# Side-chain changes in a minibinder against a 4-vinyl reductase domain protein

The target was a 4-vinyl reductase (4VR) domain-containing protein from a Betaproteobacteria bacterium, and the binder was a helical design of 63 residues.

Target sequence: MLVYRLMQYTMLDVLSKAHGEEVANEYFRQAGFLAGAEFARNVLDLKADFDTFVANLQTALKNLKIGILRMEAFNGDTGDIVLTVGQDLDCSGLPVTNETVCNYDEGFIAGILEAYTGKKYKVREVDCWANGDRVCRFQGNVVH

Starting binder sequence: SSIVRLIYLFFLNPPNEEIMELVIRELAKIDNWYDIFVEQMRKYFDDDNPEFQKFLKIMEKYR

Backbone model:
């Protein structure tokens, strides 16, 4: 429903004008975190080893048509990761002028990672491009 | 906060007018919310759009 999707932009704009862009972005990131943590607890095997967990996550996101996840880098010493999500419906196909929808995705990834690792992550989109479908790259850093 | 949970619910579920109204009711606590909301929505909708008119009627309840 187009009105419902455009309400996403309008809600962000109202909150940004009332509280400032940084606070509004953080609200969306926190909402994404709740969704990601809930998703991981209900859908994923949090006791699996890392490679199995990533494979299950990739399969779940693809089957739910949320996006195509690819792990680009993982630092076993720090826990830091780089990943991409292709065909991300939150960031794709709309005339989006605002990074707050992508902030929801940043939170979503952070929620999944915290649920699995027990560690807090700061997740930020570092690159976004389109070659056919939209693909966005995220950097996840463990918060010490 | 309650607005964070409403954003979460808004994105979690398929399009849902009850959740949309709950979000509007929470946003109505912000000064000048109606004018800000209408100004932004009018960038994408003509006033005679039936879905937009239905949405405006919900907003008027909390204006």

The site was largely helical and hydrophobic. Binder helix 1 lay against target Tyr27, Phe28 and Ala31 and reached target Tyr4, Gln8 and Tyr104. Binder helices 2 to 4 covered the target's N-terminal helix, including Val3, Leu6, Met7, Met11, Val14 and the charged Asp13.

All structures and binding effects described here were predicted by computation, and none was measured. Each step changed the best binder so far, termed the template, and was compared with it.

## 1. Val4Glu/Phe11Met/Ile19Val

Val4Glu/Phe11Met/Ile19Val gave a large predicted loss and was discarded. In helix 1, binder Val4 had rested on target Tyr27, Gln30 and Ala31, and binder Phe11 on target Gln8, Phe28 and Tyr104. Binder Ile19, in helix 2, had only grazed target Tyr4. The variant could not be placed reliably, so the added charge and the lost ring were both plausible but untested causes.

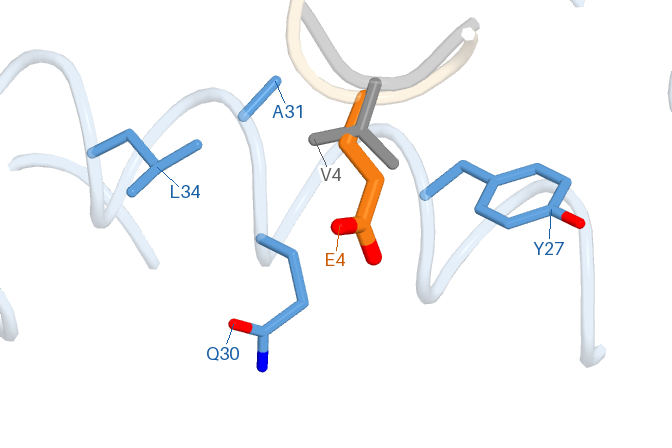
Val4Glu, with the old side chain in gray, the new one in orange, and target Tyr27, Gln30, Ala31 and Leu34 in blue. These views use one predicted model apiece and draw its polar contacts as dashes; only those that persist from model to model count as bonds in the text.

## 2. Phe11Thr/Tyr44Phe

Computed binding went down with Phe11Thr/Tyr44Phe, and the starting design remained the template. No dependable model of the complex emerged. A small, polar threonine probably could not fill the space among target Gln8, Phe28 and Tyr104, whereas binder Tyr44, which had touched target Leu6 from helix 3, lost only its hydroxyl.

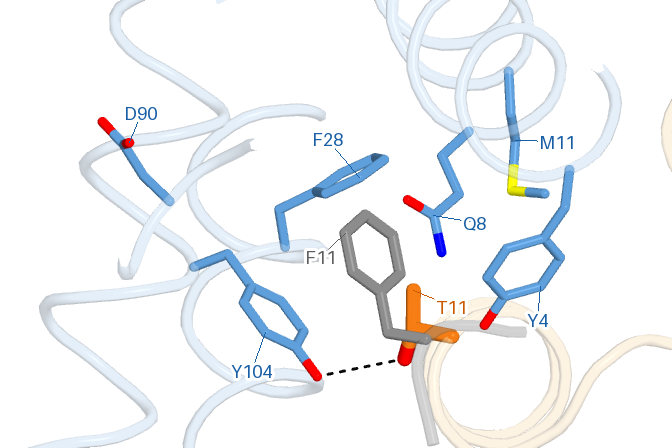
Phe11Thr among target Gln8, Met11, Phe28 and Tyr104.

## 3. Pro15Ile

Pro15Ile left predicted affinity about the same and was not kept. In the loop after binder helix 1, proline had touched target Met1 and Tyr4, while isoleucine retained only Tyr4. Neither the rigid ring nor its contact with the target's N-terminus appeared essential.

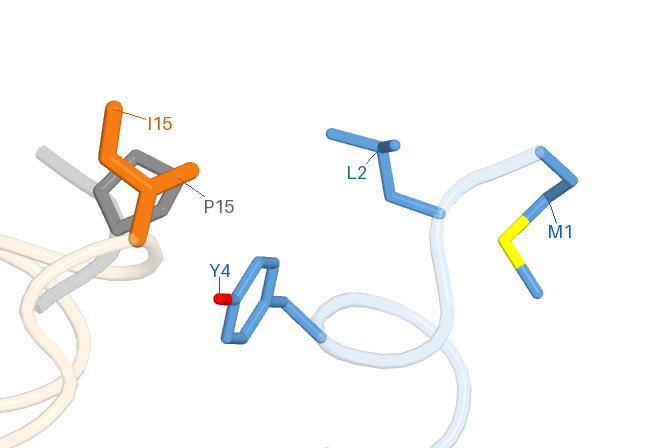
Pro15Ile beside target Met1, Leu2 and Tyr4.

## 4. Ile36Thr/Phe37Ile

Ile36Thr/Phe37Ile was predicted to strengthen binding and became the template. In helix 3, binder Thr36 kept the contacts with target Val14 and Lys17 and added Asp13. Binder Ile37 touched only target Val14, where phenylalanine had also reached Met7 and Thr10. Elsewhere, binder Tyr44 gained target Pro95, and binder Glu51 gained target Met1. Threonine may have suited its charged neighbours, or reduced bulk may have let the helix settle, but neither change was tested alone.

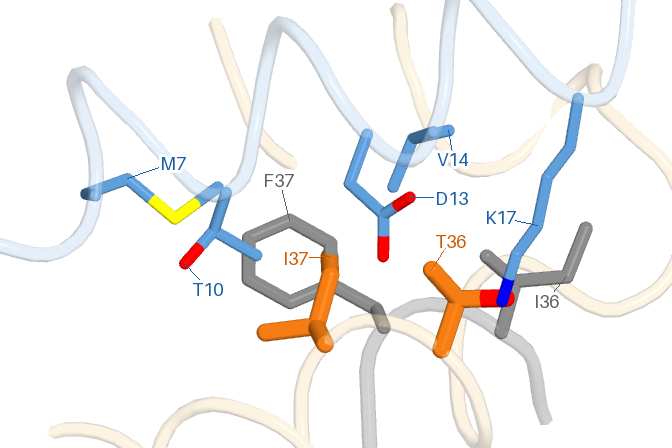
Ile36Thr/Phe37Ile against target Met7, Thr10, Asp13, Val14 and Lys17.

## 5. Gln40Asn

Gln40Asn produced a large predicted gain and was carried forward. Both amides hydrogen-bonded from binder helix 3 to target Asp13, but packing shifted from target Thr10 to Tyr9, and binder Thr36 lost target Lys17. Being shorter by a methylene, asparagine may have made the same bond at a lower cost in flexibility. The contacts alone did not explain the size of the effect.

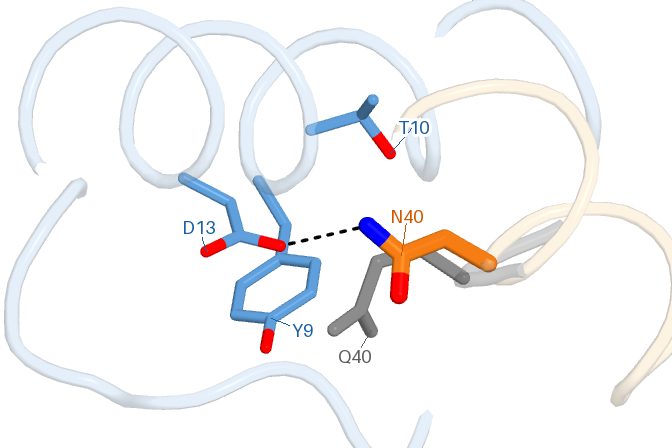
Gln40Asn with target Tyr9, Thr10 and Asp13.

## 6. Ile7Met/Pro15Ile/Met41Tyr

Predicted affinity was lower for Ile7Met/Pro15Ile/Met41Tyr, so the template stood. In helix 1, binder Met7 kept target Tyr27 and Phe28 but exchanged Ala31 for Met11, while binder Ile15 preserved the loop's contacts. In helix 3, binder Met41 had lain on target Val3, Leu6 and Met7; tyrosine lay on Val3, Leu6 and Thr10 and hydrogen-bonded to the backbone of Val3 and Met7.

However, binder Ile3 lost target Leu15, and binder Phe10 lost both its packing and its backbone hydrogen bond with target Tyr4. Since Pro15Ile alone had been neutral, one or both of the other changes probably unsettled helix 1.

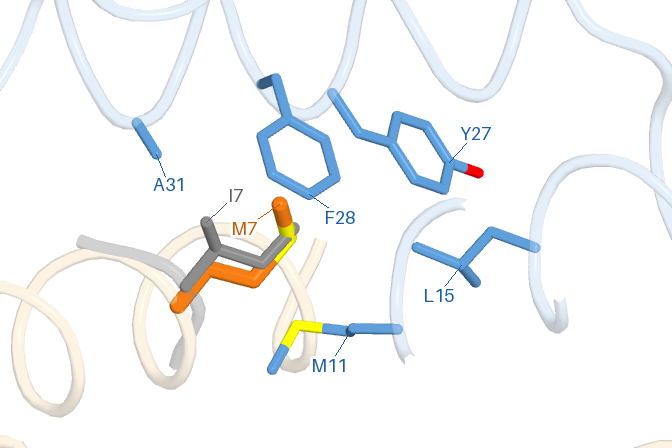
Ile7Met among target Met11, Leu15, Tyr27, Phe28 and Ala31.

## 7. Ile37Arg

Ile37Arg was predicted to weaken binding greatly and was rejected. In the template, binder Ile37 lay against target Met7, Thr10 and Val14. Arginine kept Val14 and formed a salt bridge with target Asp13, but also approached the like charge of target Lys17. Despite new packing from helix 2, binder Phe10 lost its hydrogen bond, and binder Pro15 and Ile30 lost target Met1 and Ala18, respectively. The salt bridge apparently could not offset the repulsion and the disturbed fit.

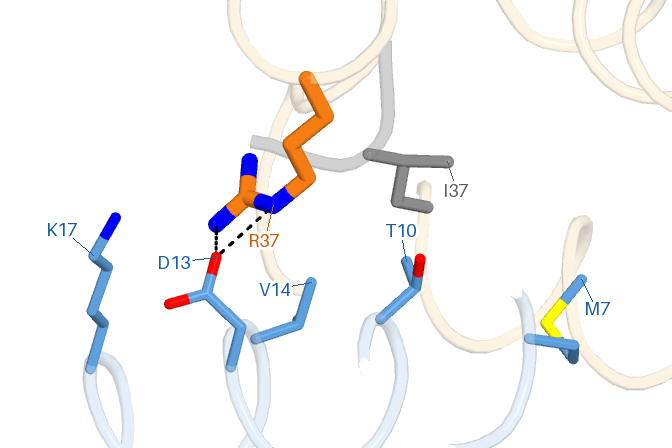
Ile37Arg near target Thr10, Asp13, Val14 and Lys17.

## 8. Phe45Leu

Computed binding went up with Phe45Leu, which joined the template. In the loop after binder helix 3, phenylalanine had contacted target Leu2, Val3 and Leu6, and leucine kept Leu2 and Leu6. No new contact accounted for the improvement, though a smaller aliphatic group may have fitted more easily against these leucines.

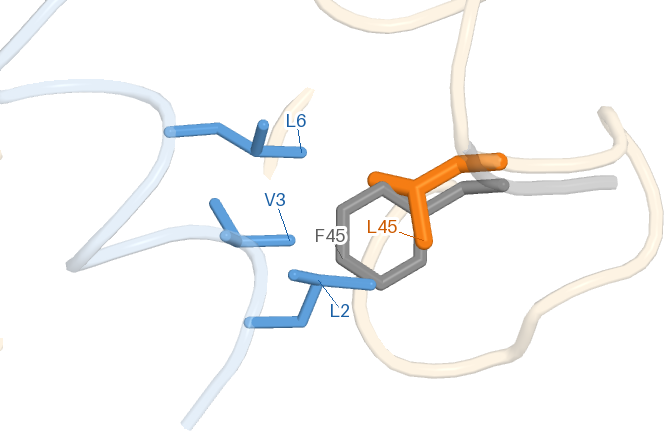
Phe45Leu against target Leu2, Val3 and Leu6.

## 9. Asp31Pro/Met41Phe

Asp31Pro/Met41Phe made little difference to computed binding and was set aside. Binder position 31, in a loop, had no persistent target contact in either form. Binder Phe41 covered target Val3, Leu6 and Met7 as methionine had, while binder Ile37 lost target Val14. This patch seemed to accept either hydrophobic side chain.

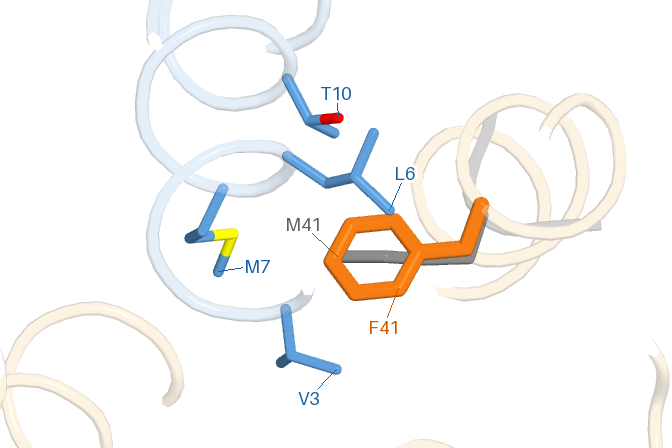
Met41Phe with target Val3, Leu6, Met7 and Thr10.

## 10. Phe10Val/Asn16Phe/Tyr44Leu

Phe10Val/Asn16Phe/Tyr44Leu caused a large predicted loss and was dropped. Binder Phe10 had nestled among target Tyr4, Met7, Gln8 and Met11, but the binder now docked differently, and valine merely brushed target Ala35. Binder loop residue 16 went from grazing target Tyr4 to lying on Met11, and binder Leu44 kept target Leu6 but lost Val96. Removing the ring at binder position 10 may have released an anchor, although the new loop phenylalanine could also have encouraged the shift.

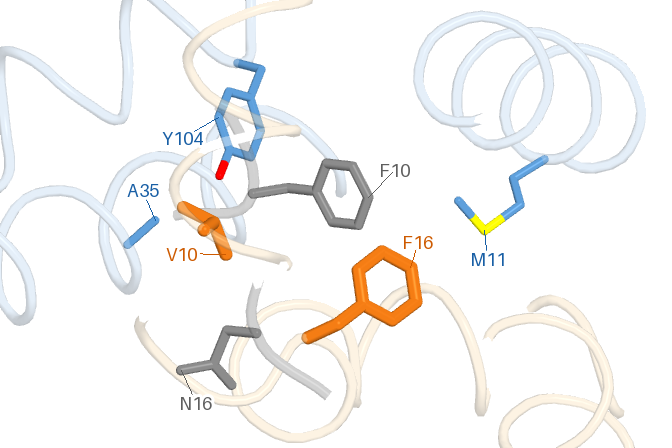
Phe10Val/Asn16Phe with target Met11, Ala35 and Tyr104, the old binder superimposed on the new pose.

## 11. Tyr8Pro

With Tyr8Pro, predicted affinity was far lower, and the template was retained. Binder Tyr8 had covered target Ala31, Leu34 and Ala35, whereas proline reached only the alanines. Binder Ile7 traded target Tyr27 for Tyr104, and binder Leu27 lost target Leu15. Proline lacks the amide hydrogen that a helix needs, so it probably distorted helix 1 as well as covering less surface.

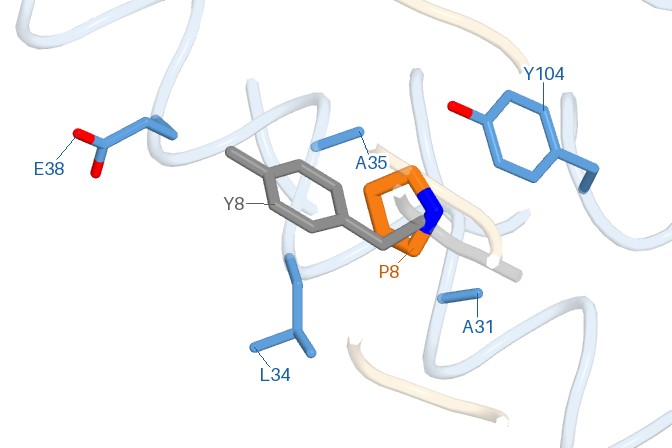
Tyr8Pro facing target Ala31, Leu34, Ala35 and Glu38.

## 12. Phe11Trp/Asn16Gln/Met20Ile

Phe11Trp/Asn16Gln/Met20Ile sent computed binding sharply down and was not adopted. Binder Trp11 kept the phenylalanine's partners and added target Thr100, while binder Gln16 made no lasting contact. In helix 2, binder Met20 had spanned target Val3, Tyr4 and Met7, but isoleucine scarcely reached Tyr4. Binder Ile37 and Glu51 also lost target Val14 and Met1, respectively. Crowding by the indole, the shorter reach of isoleucine, or both could have been responsible.

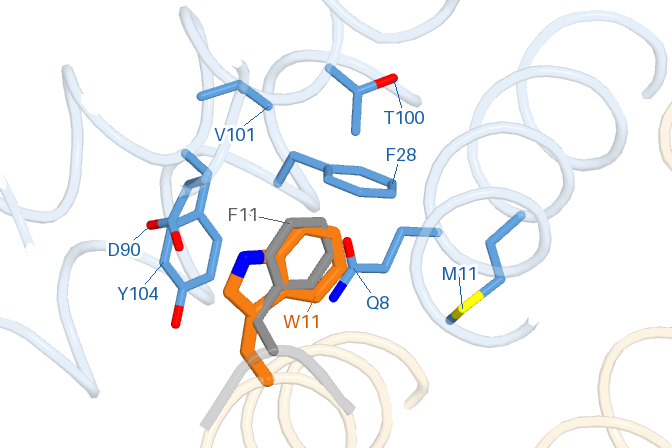
Phe11Trp among target Gln8, Phe28, Thr100 and Tyr104.

## 13. Phe10Trp/Phe11Trp

Phe10Trp/Phe11Trp was predicted to weaken binding severely, leaving the template in place. Binder Trp10 preserved the old contacts, but binder Trp11 lost target Phe28. Binder Met20 also lost target Met7, and binder Ile37 lost target Val14. The larger rings may have propped the binder away from the target's N-terminal helix.

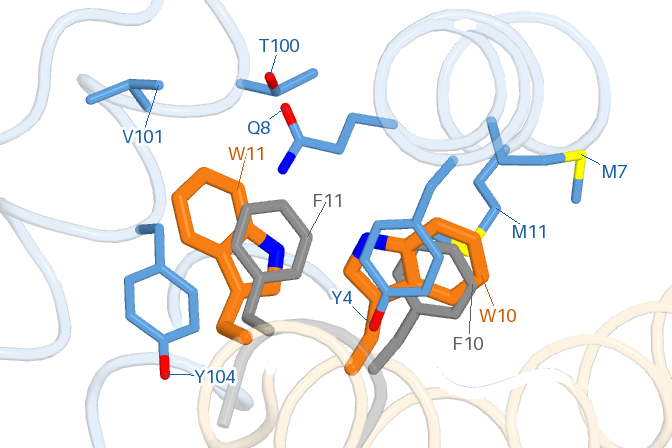
Phe10Trp/Phe11Trp with target Tyr4, Met7, Gln8, Met11 and Tyr104.

## 14. Val4Pro

Predicted affinity was essentially unchanged by Val4Pro, which was not retained. Proline stayed on target Tyr27 and Gln30 and gave up Ala31. Unlike binder position 8, this position lay in the first turn of helix 1, where proline is generally easier to accommodate.

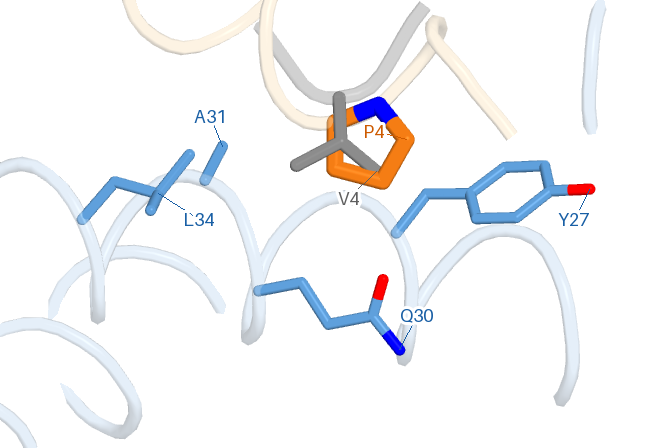
Val4Pro beside target Tyr27, Gln30 and Ala31.

## 15. Tyr44Phe

Computed binding held level with Tyr44Phe, and the template kept its tyrosine. Phenylalanine preserved the contacts with target Leu6 and Val96 and added Leu94 and Pro95, without evident benefit. The hydroxyl thus seemed dispensable, which pointed to Phe11Thr as the likelier cause of the predicted loss in step 2, albeit on an earlier template.

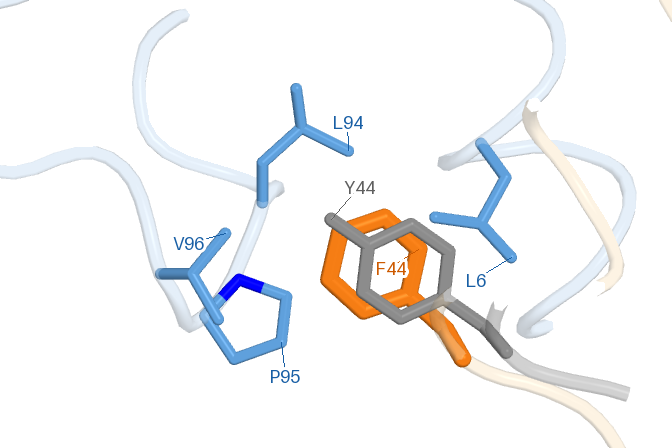
Tyr44Phe with target Leu6, Leu94, Pro95 and Val96.

## 16. Arg5Tyr/Leu12Asn/Met41Phe

Arg5Tyr/Leu12Asn/Met41Phe yielded a predicted gain, and all three changes entered the template. In helix 1, binder position 5 made no consistent target contact before or after, whereas binder Asn12 hydrogen-bonded to target Glu38 where leucine had had no stable partner. Binder Phe41 kept target Val3, Leu6 and Met7 and added Thr10, while binder Glu51 lost target Met1. Met41Phe had been part of a neutral pair in step 9, making the new hydrogen bond a plausible contributor, but no change was isolated.

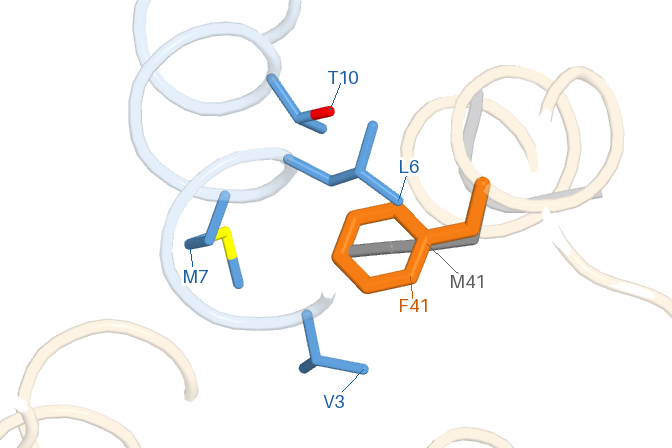
Met41Phe against target Val3, Leu6, Met7 and Thr10.

## 17. Asn12Glu

Asn12Glu had no appreciable effect on predicted affinity, so asparagine stayed. Glutamate gave up the bond to target Glu38, as might be expected between like charges, and instead touched target Ala35 and hydrogen-bonded to target Tyr104. One polar interaction may have substituted for the other.

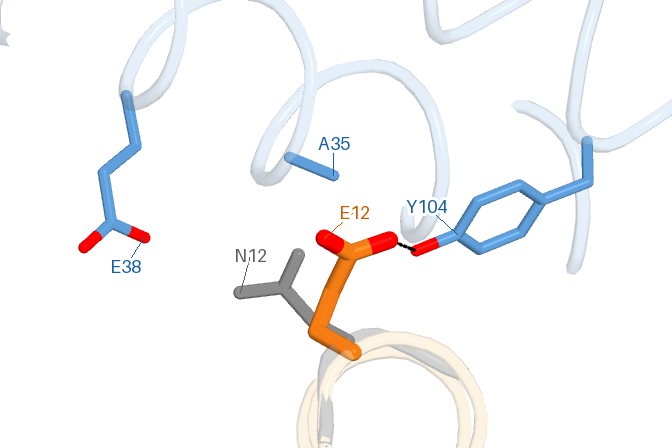
Asn12Glu near target Ala35, Glu38 and Tyr104.

## 18. Val4His/Phe41Arg

Val4His/Phe41Arg led to a large predicted loss and was discarded. Binder His4 kept target Tyr27 and Gln30 but lost Ala31. Binder Arg41 held only target Leu6, abandoning Val3, Met7 and Thr10, although binder Asn40 gained a hydrogen bond to target Thr10 and binder Phe52 reached target Val3. Val4Pro had lost target Ala31 harmlessly, so placing a charge on the hydrophobic patch seemed the likelier cause, though histidine could not be cleared.

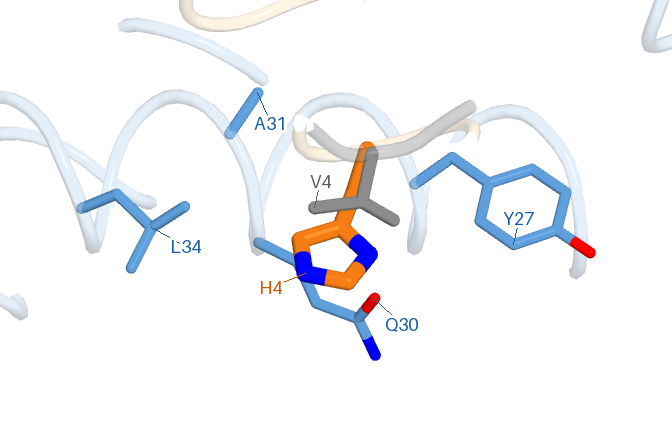
Val4His beside target Tyr27, Gln30, Ala31 and Leu34.

## The final design and the target's preferences

The best design was the template from step 16, carrying Arg5Tyr/Leu12Asn/Ile36Thr/Phe37Ile/Gln40Asn/Met41Phe/Phe45Leu. Its predicted affinity was far higher than that of the starting design, and its interface was modelled with confidence.

Final binder sequence: SSIVYLIYLFFNNPPNEEIMELVIRELAKIDNWYDTIVENFRKYLDDDNPEFQKFLKIMEKYR

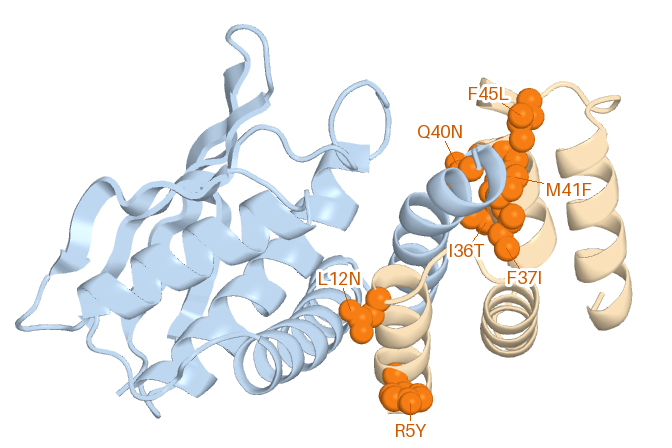
The final complex, with the target in pale blue, the binder in pale orange, and side chains that differ from the start as orange spheres.

The predictions favored an intact binder helix 1, with Ile7 and Tyr8 over target Tyr27 to Ala35, and binder Phe10 and Phe11 among target Tyr4, Gln8, Met11, Phe28 and Tyr104. Every variant that replaced either phenylalanine fared worse, although each carried more than one change. Binder position 4 accepted valine or proline, position 12 accepted asparagine or glutamate as a hydrogen-bonding partner, and methionine at position 20 reached surface that isoleucine did not.

Along the target's N-terminal helix, the clearest predicted preferences were a short amide at binder position 40, facing target Asp13, and leucine over phenylalanine at binder position 45. Binder Thr36 and Ile37 were favored as a pair, while position 41 accepted methionine or phenylalanine and position 44 tyrosine or phenylalanine. The predictions argued directly against proline at binder position 8 and arginine at 37. From combined changes only, they also discouraged tryptophan or smaller residues at binder positions 10 and 11, and tyrosine or arginine at 41.